# Antibody Fv variants against a bacterial phenylacetate-coenzyme A ligase

A valine stood out among the charged residues of the site, on a helix that follows a polar loop. The target was a bacterial phenylacetate-coenzyme A ligase, possibly a single domain of it, and the binder was an antibody Fv. All structures and effects were determined by computation, and none was measured in an experiment.

Target sequence: MFIIRGVNVFPSQIETALLSVEGTTANYNIVLYTEHGLDNVEVDVEVTEELFSDRVRSMESLQQRLTAAVESICGIRVRVKLVAPNTIQRSEGKARRVIDRRER

Starting design: VH: EVQLVESGGGLVQPGGSLRLSCVASGFTFSVDSMNWVRQAPGKGLEWLSYISRRGRKTYYADSVKGRFTISRDNAKNSMYLQMNSLRAEDTAVYYCVRSYMNLRGGTFEIYADSWGQGTLVTVSS VL: DIVMTQSPLSLPVTPGEPASISCRSSQSLLRFGNNYLDWYLQKPGQSPQLLIYLASNRYSGVPDRFSGSGSGTDFTLKISRVEAEDVGVYYCMQSTDGDTFGQGTRLEIK

Backbone model:
Amino acid sequence: MFIIRGVNVFPSQIETALLSVEGTTANYNIVLYTEHGLDNVEVDVEVTEELFSDRVRSMESLQQRLTAAVESICGIRVRVKLVAPNTIQRSEGKARRVIDRRER
Amino acid sequence: EVQLVESGGGLVQPGGSLRLSCVASGFTFSVDSMNWVRQAPGKGLEWLSYISRRGRKTYYADSVKGRFTISRDNAKNSMYLQMNSLRAEDTAVYYCVRSYMNLRGGTFEIYADSWGQGTLVTVSS
Amino acid sequence: DIVMTQSPLSLPVTPGEPASISCRSSQSLLRFGNNYLDWYLQKPGQSPQLLIYLASNRYSGVPDRFSGSGSGTDFTLKISRVEAEDVGVYYCMQSTDGDTFGQGTRLEIK
């Protein structure tokens, strides 16, 4: 669990939202960061090979659907970043999907 | 050293069919998306069709949808355009065009960077 | 459907002088931090060749007298000093939603 702008957010909520959208893989990272004094969430989502070769409109639609799904389940605005196949390191540790880069 | 060579153009009557080919060399054909673009005599450029690197996604301009079919054979480094129900307004030089595609750090880069020399299709009675 | 409008459509220039071509889109071309706007030159008797990709990036082998700028809906191609080999028709193209070309700008030496 982490807190973003007063909202409790669980990594499992984010995972559930991502997996609800066709065209994603189970490979993602959750990146916490601070911008203009506020905590924010970026979710890096690996796309399928099929979608990787698609057009700008298809990639934009995918990003928008993922963003809407996460916001609907978690109740916060997030930034979704699409990444190429095999960009996200395959690790056994699912609890290691959260990268906290908030400023101190 | 990228080369795209179109062939199969010629004279055909309205209602006829023609199949264009594009043979690629000097790059790994199977990792790039491909396009057909045409230019009617004395006119500007018109995009016609797109095919993804593996051939699983295709898109067509409304002007040719239902009449033209794009395909590719990655084992032969070749792309094709099957043109059916040809009309006089299909008279043009047809270009084979490669798109470079990359998804880096949440930004999506795509641009058409290589064009063939073109093949002329004339549709006339 | 995104409409691309170029101006001018005809551009006579004196050799050695600068040239500027405008391209305007009916909708913003900015997505994913990029403007999906490319510039092509079609020299007489040749196929088009890429000059500038993603609004401002010069393609490999393109002389540095060519530059692109703009964002959103308004874009400009500049040639700092026109040479005889620059004669031809210049097209802008968007790839944000579908692929659409401008009408072309014919650059000629006067």

Numbering runs sequentially along each chain. HC and LC mark the antibody's heavy and light chains, and residues without either label belong to the target. Each variant was made from, and compared with, the best design up to that point, called the working design.

## The helix valine and the preceding loop

The first replacement was LC p.Tyr36Phe, at a CDR-L1 tyrosine that rested against Val56. Predicted affinity was essentially unchanged, and the starting design was retained. The phenylalanine kept the contact, suggesting that the hydroxyl contributed little.

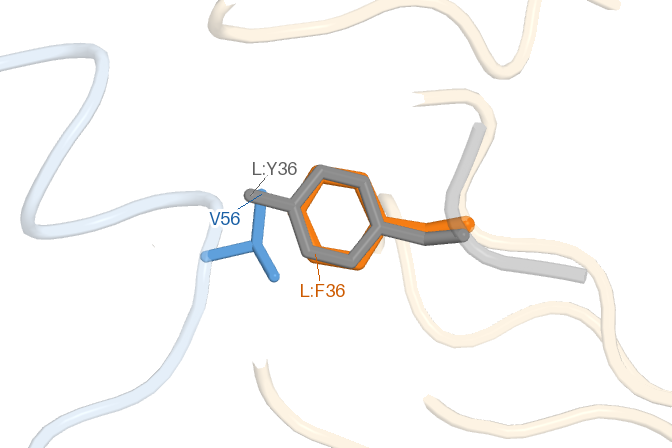
LC p.Tyr36Phe beside Val56, with the old side chain in gray, the new one in orange and target residues in blue. In every panel, a dashed line is a polar contact in that particular model; some don't hold up in repeat predictions, and the text doesn't count them.

HC p.Arg53Gln altered a CDR-H2 arginine that formed a salt bridge with Glu49 and touched Phe52 and Ser53. Predicted affinity held steady, and the replacement was not adopted. The glutamine reached only Ser53, but HC Arg56 gained a salt bridge with Glu50, which may have compensated.

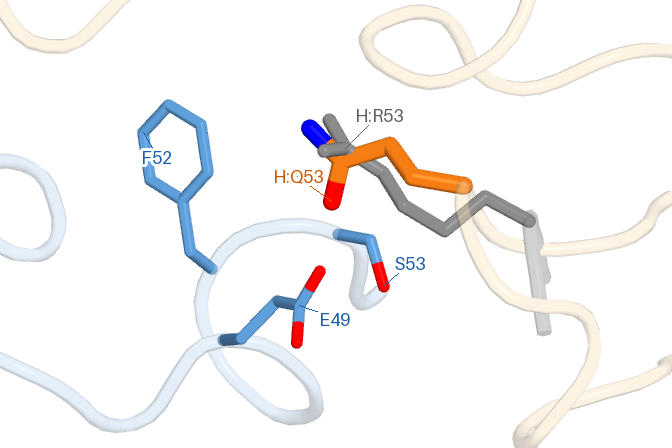
HC p.Arg53Gln with Glu49, Phe52 and Ser53.

LC p.Tyr36Gln put an amide in place of the ring against Val56. Predicted affinity fell, and the complex could not be modelled reliably. Since phenylalanine had been tolerated, this position probably needed a nonpolar surface facing the valine.

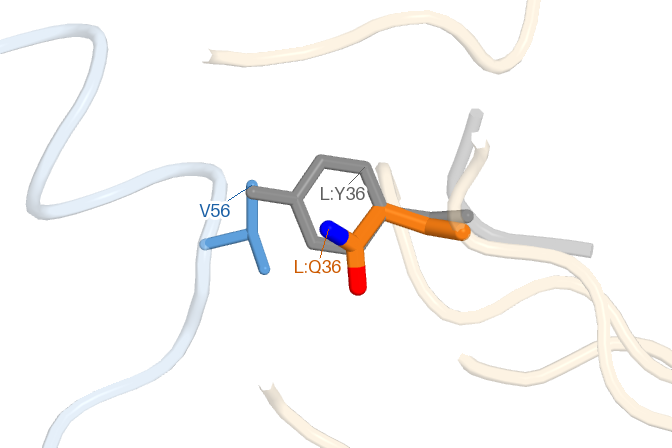
LC p.Tyr36Gln with Val56.

HC p.Tyr59Trp enlarged a residue that hydrogen-bonded to Asp54 and lay against Arg55. Predicted affinity neither rose nor fell appreciably, so the tyrosine stayed. The tryptophan made no consistent contact with the target, implying that the original interactions were dispensable.

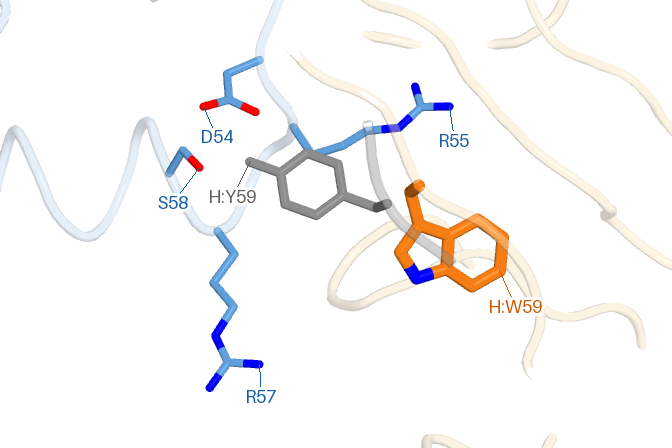
HC p.Tyr59Trp with Asp54, Arg55, Arg57 and Ser58.

## The helix face and the adjoining strand

HC p.Ser52Gly was combined with LC p.Phe32Lys. The serine had touched Ser53, while the phenylalanine had spanned Val56, Met59, Glu60 and Gln63. The pair lowered predicted affinity and left the binding geometry uncertain. A flexible, charged lysine may have been a poor substitute for the ring, although the glycine could also have contributed.

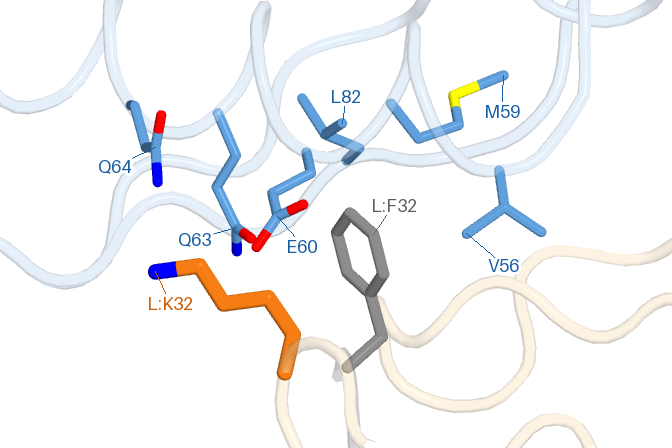
LC p.Phe32Lys with Val56, Met59, Glu60 and Gln63.

LC p.Arg31Tyr replaced an arginine that contacted Val56 and formed a salt bridge with Glu60. Predicted affinity rose sharply, and this variant became the working design. The tyrosine lay across Val56, Arg57 and Glu60. Across the interface, HC Tyr50 moved its hydrogen bond from the Ser53 backbone to that of Asp54 and left Arg55, while HC Ser52 lost its contact. Covering the helix with a ring, and removing a positive charge near Arg57, probably outweighed the lost salt bridge.

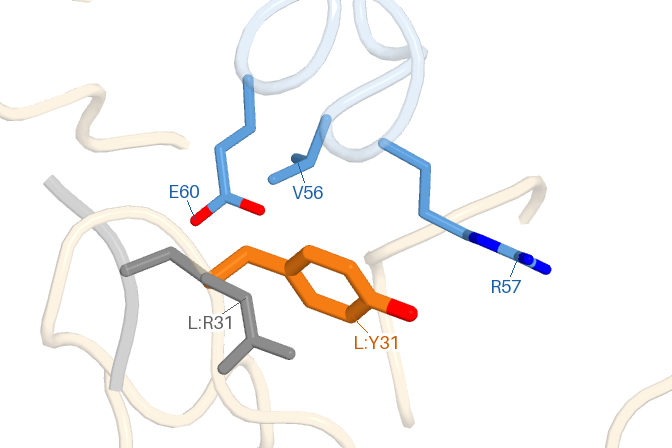
LC p.Arg31Tyr with Val56, Arg57 and Glu60.

The next variant carried HC p.Leu103Val and LC p.Tyr31Glu. The CDR-H3 leucine had contacted Phe52, Met59, Leu82, Val83 and Ala84, and the tyrosine had covered Val56, Arg57 and Glu60. A large fall in predicted affinity followed, with no dependable model of the complex. Valine may have been too short for the hydrophobic patch, and glutamate may have been repelled by Glu60; the two effects were not separated.

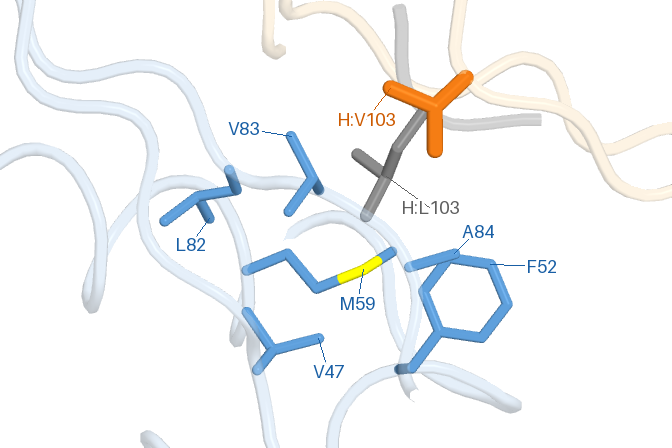
HC p.Leu103Val with Phe52, Met59, Leu82, Val83 and Ala84.

## The loop from Phe52 to Asp54

HC p.Met101Leu, at a residue touching Phe52 and Ser53, was paired with LC p.Tyr36Phe, opposite Val56. Predicted affinity fell steeply. The leucine retained only Phe52, the phenylalanine still met Val56, and LC Phe32 lost Gln63. Because LC p.Tyr36Phe had been neutral in the starting design, the branched leucine was the likelier cause, though it was not tested alone.

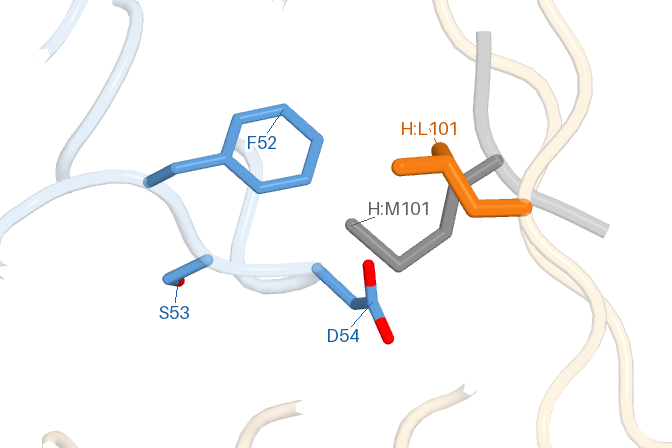
HC p.Met101Leu with Phe52, Ser53 and Asp54.

HC p.Tyr50Leu and HC p.Phe108Asn exchanged two aromatic residues. The tyrosine had contacted Ser53 and Asp54, hydrogen-bonding to the latter's backbone, and the phenylalanine had sat against Phe52, Val56 and Met59. The result was much lower predicted affinity. The leucine only grazed Asp54, the asparagine found no lasting partner, and the binder shifted, with HC Leu103 losing Leu82 and Val83. One or both rings may have held it in register.

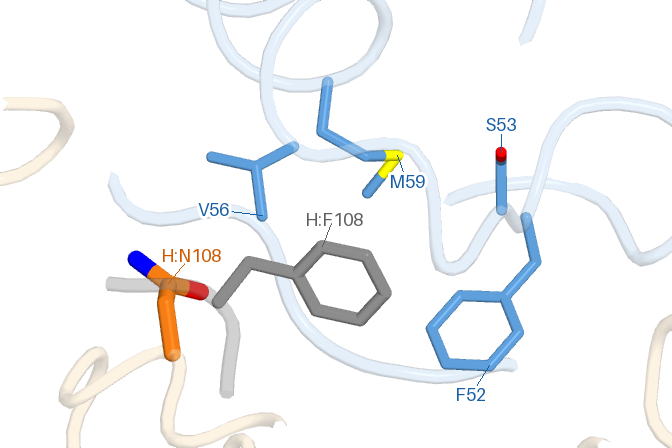
HC p.Phe108Asn with Phe52, Ser53, Val56 and Met59.

HC p.Ser99Leu was introduced with LC p.Asp99His. The serine had made no stable target contact, and the aspartate, originally paired with Arg55, by now lay close to the like-charged Asp54. Predicted affinity rose, and both replacements entered the working design. The histidine hydrogen-bonded to Asp54, while the leucine and HC Met101 settled against that same residue. Relief of repulsion and closer packing were both plausible contributors.

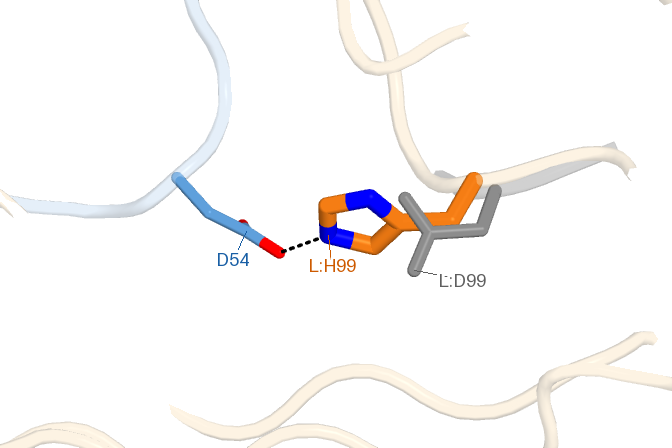
LC p.Asp99His with Asp54.

LC p.His99Asn then changed the residue hydrogen-bonded to Asp54. Predicted affinity dropped substantially, so the histidine was kept. The asparagine made only marginal contact, and HC Leu99 lost Asp54. HC Leu103 gained Met59 but lost its backbone hydrogen bond with Ala84. Avoiding a negative charge thus seemed insufficient, and the histidine's reach or shape probably mattered too.

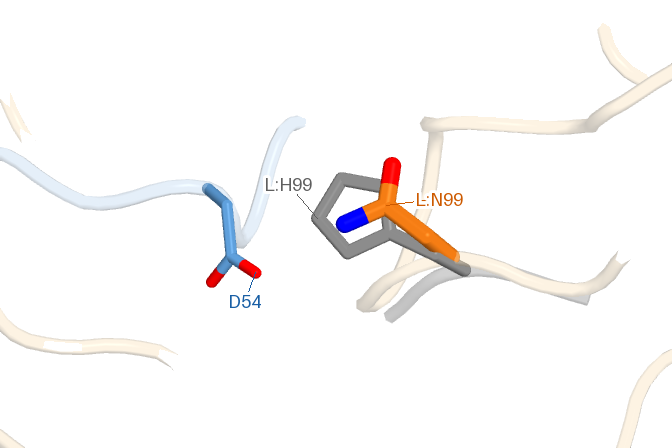
LC p.His99Asn with Asp54.

## The helix and its flanking arginines

LC p.Ser95Tyr and LC p.Asp97Asn were made together in CDR-L3. The serine had brushed Asp54 and Val56, whereas the aspartate had formed a salt bridge with Arg55 and touched Arg57. Predicted affinity declined. The tyrosine added no real contact, and the asparagine kept Arg57 without the salt bridge. LC Thr96 gained a hydrogen bond to Arg57, but this may not have offset the lost charge pairing or any strain from the bulkier ring.

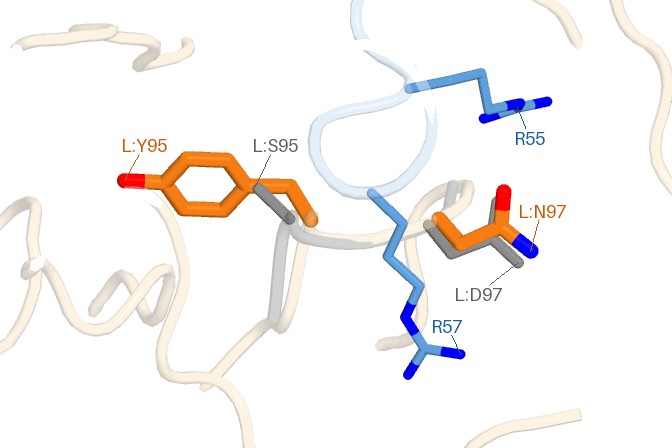
LC p.Asp97Asn and LC p.Ser95Tyr with Arg55 and Arg57.

HC p.Arg56Tyr accompanied LC p.Phe32His. The arginine had paired with Glu50; the phenylalanine had covered Val56, Met59, Glu60 and Gln63, with a backbone hydrogen bond to Glu60. This combination brought a large fall in predicted affinity. The tyrosine touched Glu49 and Glu50, and the histidine retained only Glu60. Reduced helix coverage, the missing salt bridge or both could have been responsible.

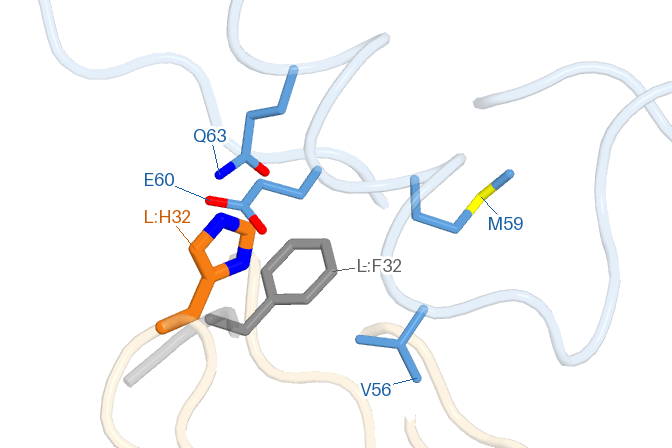
LC p.Phe32His with Val56, Met59, Glu60 and Gln63.

HC p.Phe108Val and LC p.Tyr36Gly shortened two residues touching Val56, the first of which also met Phe52 and Met59. Predicted affinity went down. The new valine scarcely reached Val56 and Met59, and the glycine had no regular contact. Hydrogen bonds to Arg57 passed from LC Gln27 and LC Tyr31 to the backbones of LC Ser28 and LC Leu30, and HC Leu103 lost its bond to Ala84. The smaller residues probably left Val56 poorly enclosed.

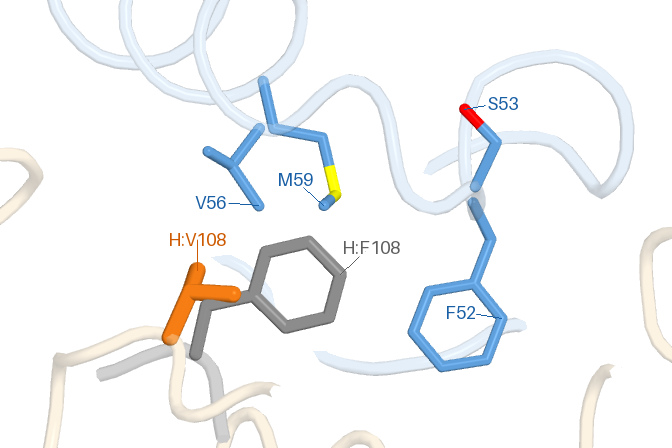
HC p.Phe108Val with Phe52, Ser53, Val56 and Met59.

## The junction of loop and helix

HC p.Met101Tyr was tested with LC p.Thr96Asn. The methionine had lain along Phe52, Ser53 and Asp54, and the threonine had made backbone-to-backbone hydrogen bonds with Val56 and Arg57. Predicted affinity fell markedly. The asparagine preserved those bonds, but the tyrosine touched only Phe52. CDR-H2 contacts also rearranged, with HC Arg53 losing its Glu49 salt bridge and HC Ser52 engaging that glutamate. As with leucine, the flexible methionine may have followed the loop better, although neither substitution was isolated.

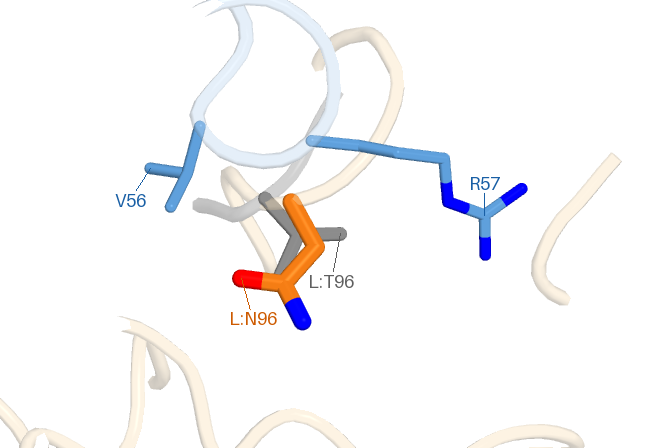
LC p.Thr96Asn with Val56 and Arg57.

HC p.Tyr50Pro and LC p.Tyr36Ser replaced a tyrosine against Ser53 and Asp54 and another against Val56. Predicted affinity was far below that of the working design. The proline made only slight contact with Asp54 and Arg55, and the serine did not hold Val56. Hydrogen bonds were lost from HC Arg53 to the Pro85 backbone, LC Tyr31 to Arg57 and LC Thr96 to Val56. Removing the rings likely loosened the interface, and proline may also have distorted the HC backbone.

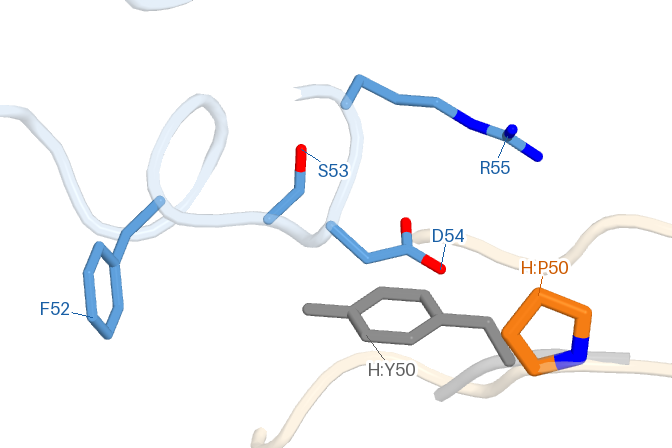
HC p.Tyr50Pro with Phe52, Ser53, Asp54 and Arg55.

## The complete interface

The best design carried LC p.Arg31Tyr, HC p.Ser99Leu and LC p.Asp99His. Its interface was modelled with confidence, and its predicted affinity was far above that of the starting design.

Final design: VH: EVQLVESGGGLVQPGGSLRLSCVASGFTFSVDSMNWVRQAPGKGLEWLSYISRRGRKTYYADSVKGRFTISRDNAKNSMYLQMNSLRAEDTAVYYCVRLYMNLRGGTFEIYADSWGQGTLVTVSS VL: DIVMTQSPLSLPVTPGEPASISCRSSQSLLYFGNNYLDWYLQKPGQSPQLLIYLASNRYSGVPDRFSGSGSGTDFTLKISRVEAEDVGVYYCMQSTDGHTFGQGTRLEIK

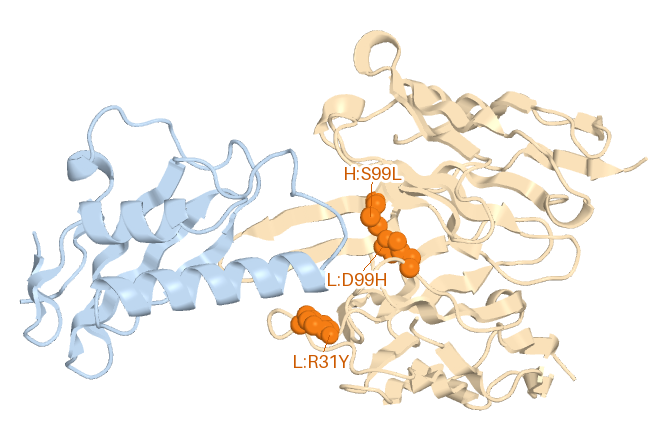
The final complex, with the target in pale blue, the binder in pale orange and side chains that differ from the start as orange spheres.

The predictions favored aromatic cover around Val56 and along the helix. The clearest evidence supported tyrosine at LC position 31 and either tyrosine or phenylalanine at LC position 36. Paired replacements also pointed to LC Phe32 and HC Phe108, to HC Leu103 between Phe52 and the strand, and to HC Tyr50 and HC Met101 along the loop.

At Asp54, the predictions favored the hydrogen-bonding LC His99, with HC Leu99 alongside. The salt bridges from LC Asp97 to Arg55 and HC Arg56 to Glu50 appeared worth keeping, though neither was tested alone, whereas HC Arg53 and HC Tyr59 each tolerated a replacement. The features to avoid were small or polar substitutes for the rings around Val56, shortened side chains at the Phe52 patch, and negative charge beside Asp54 or, less certainly, Glu60.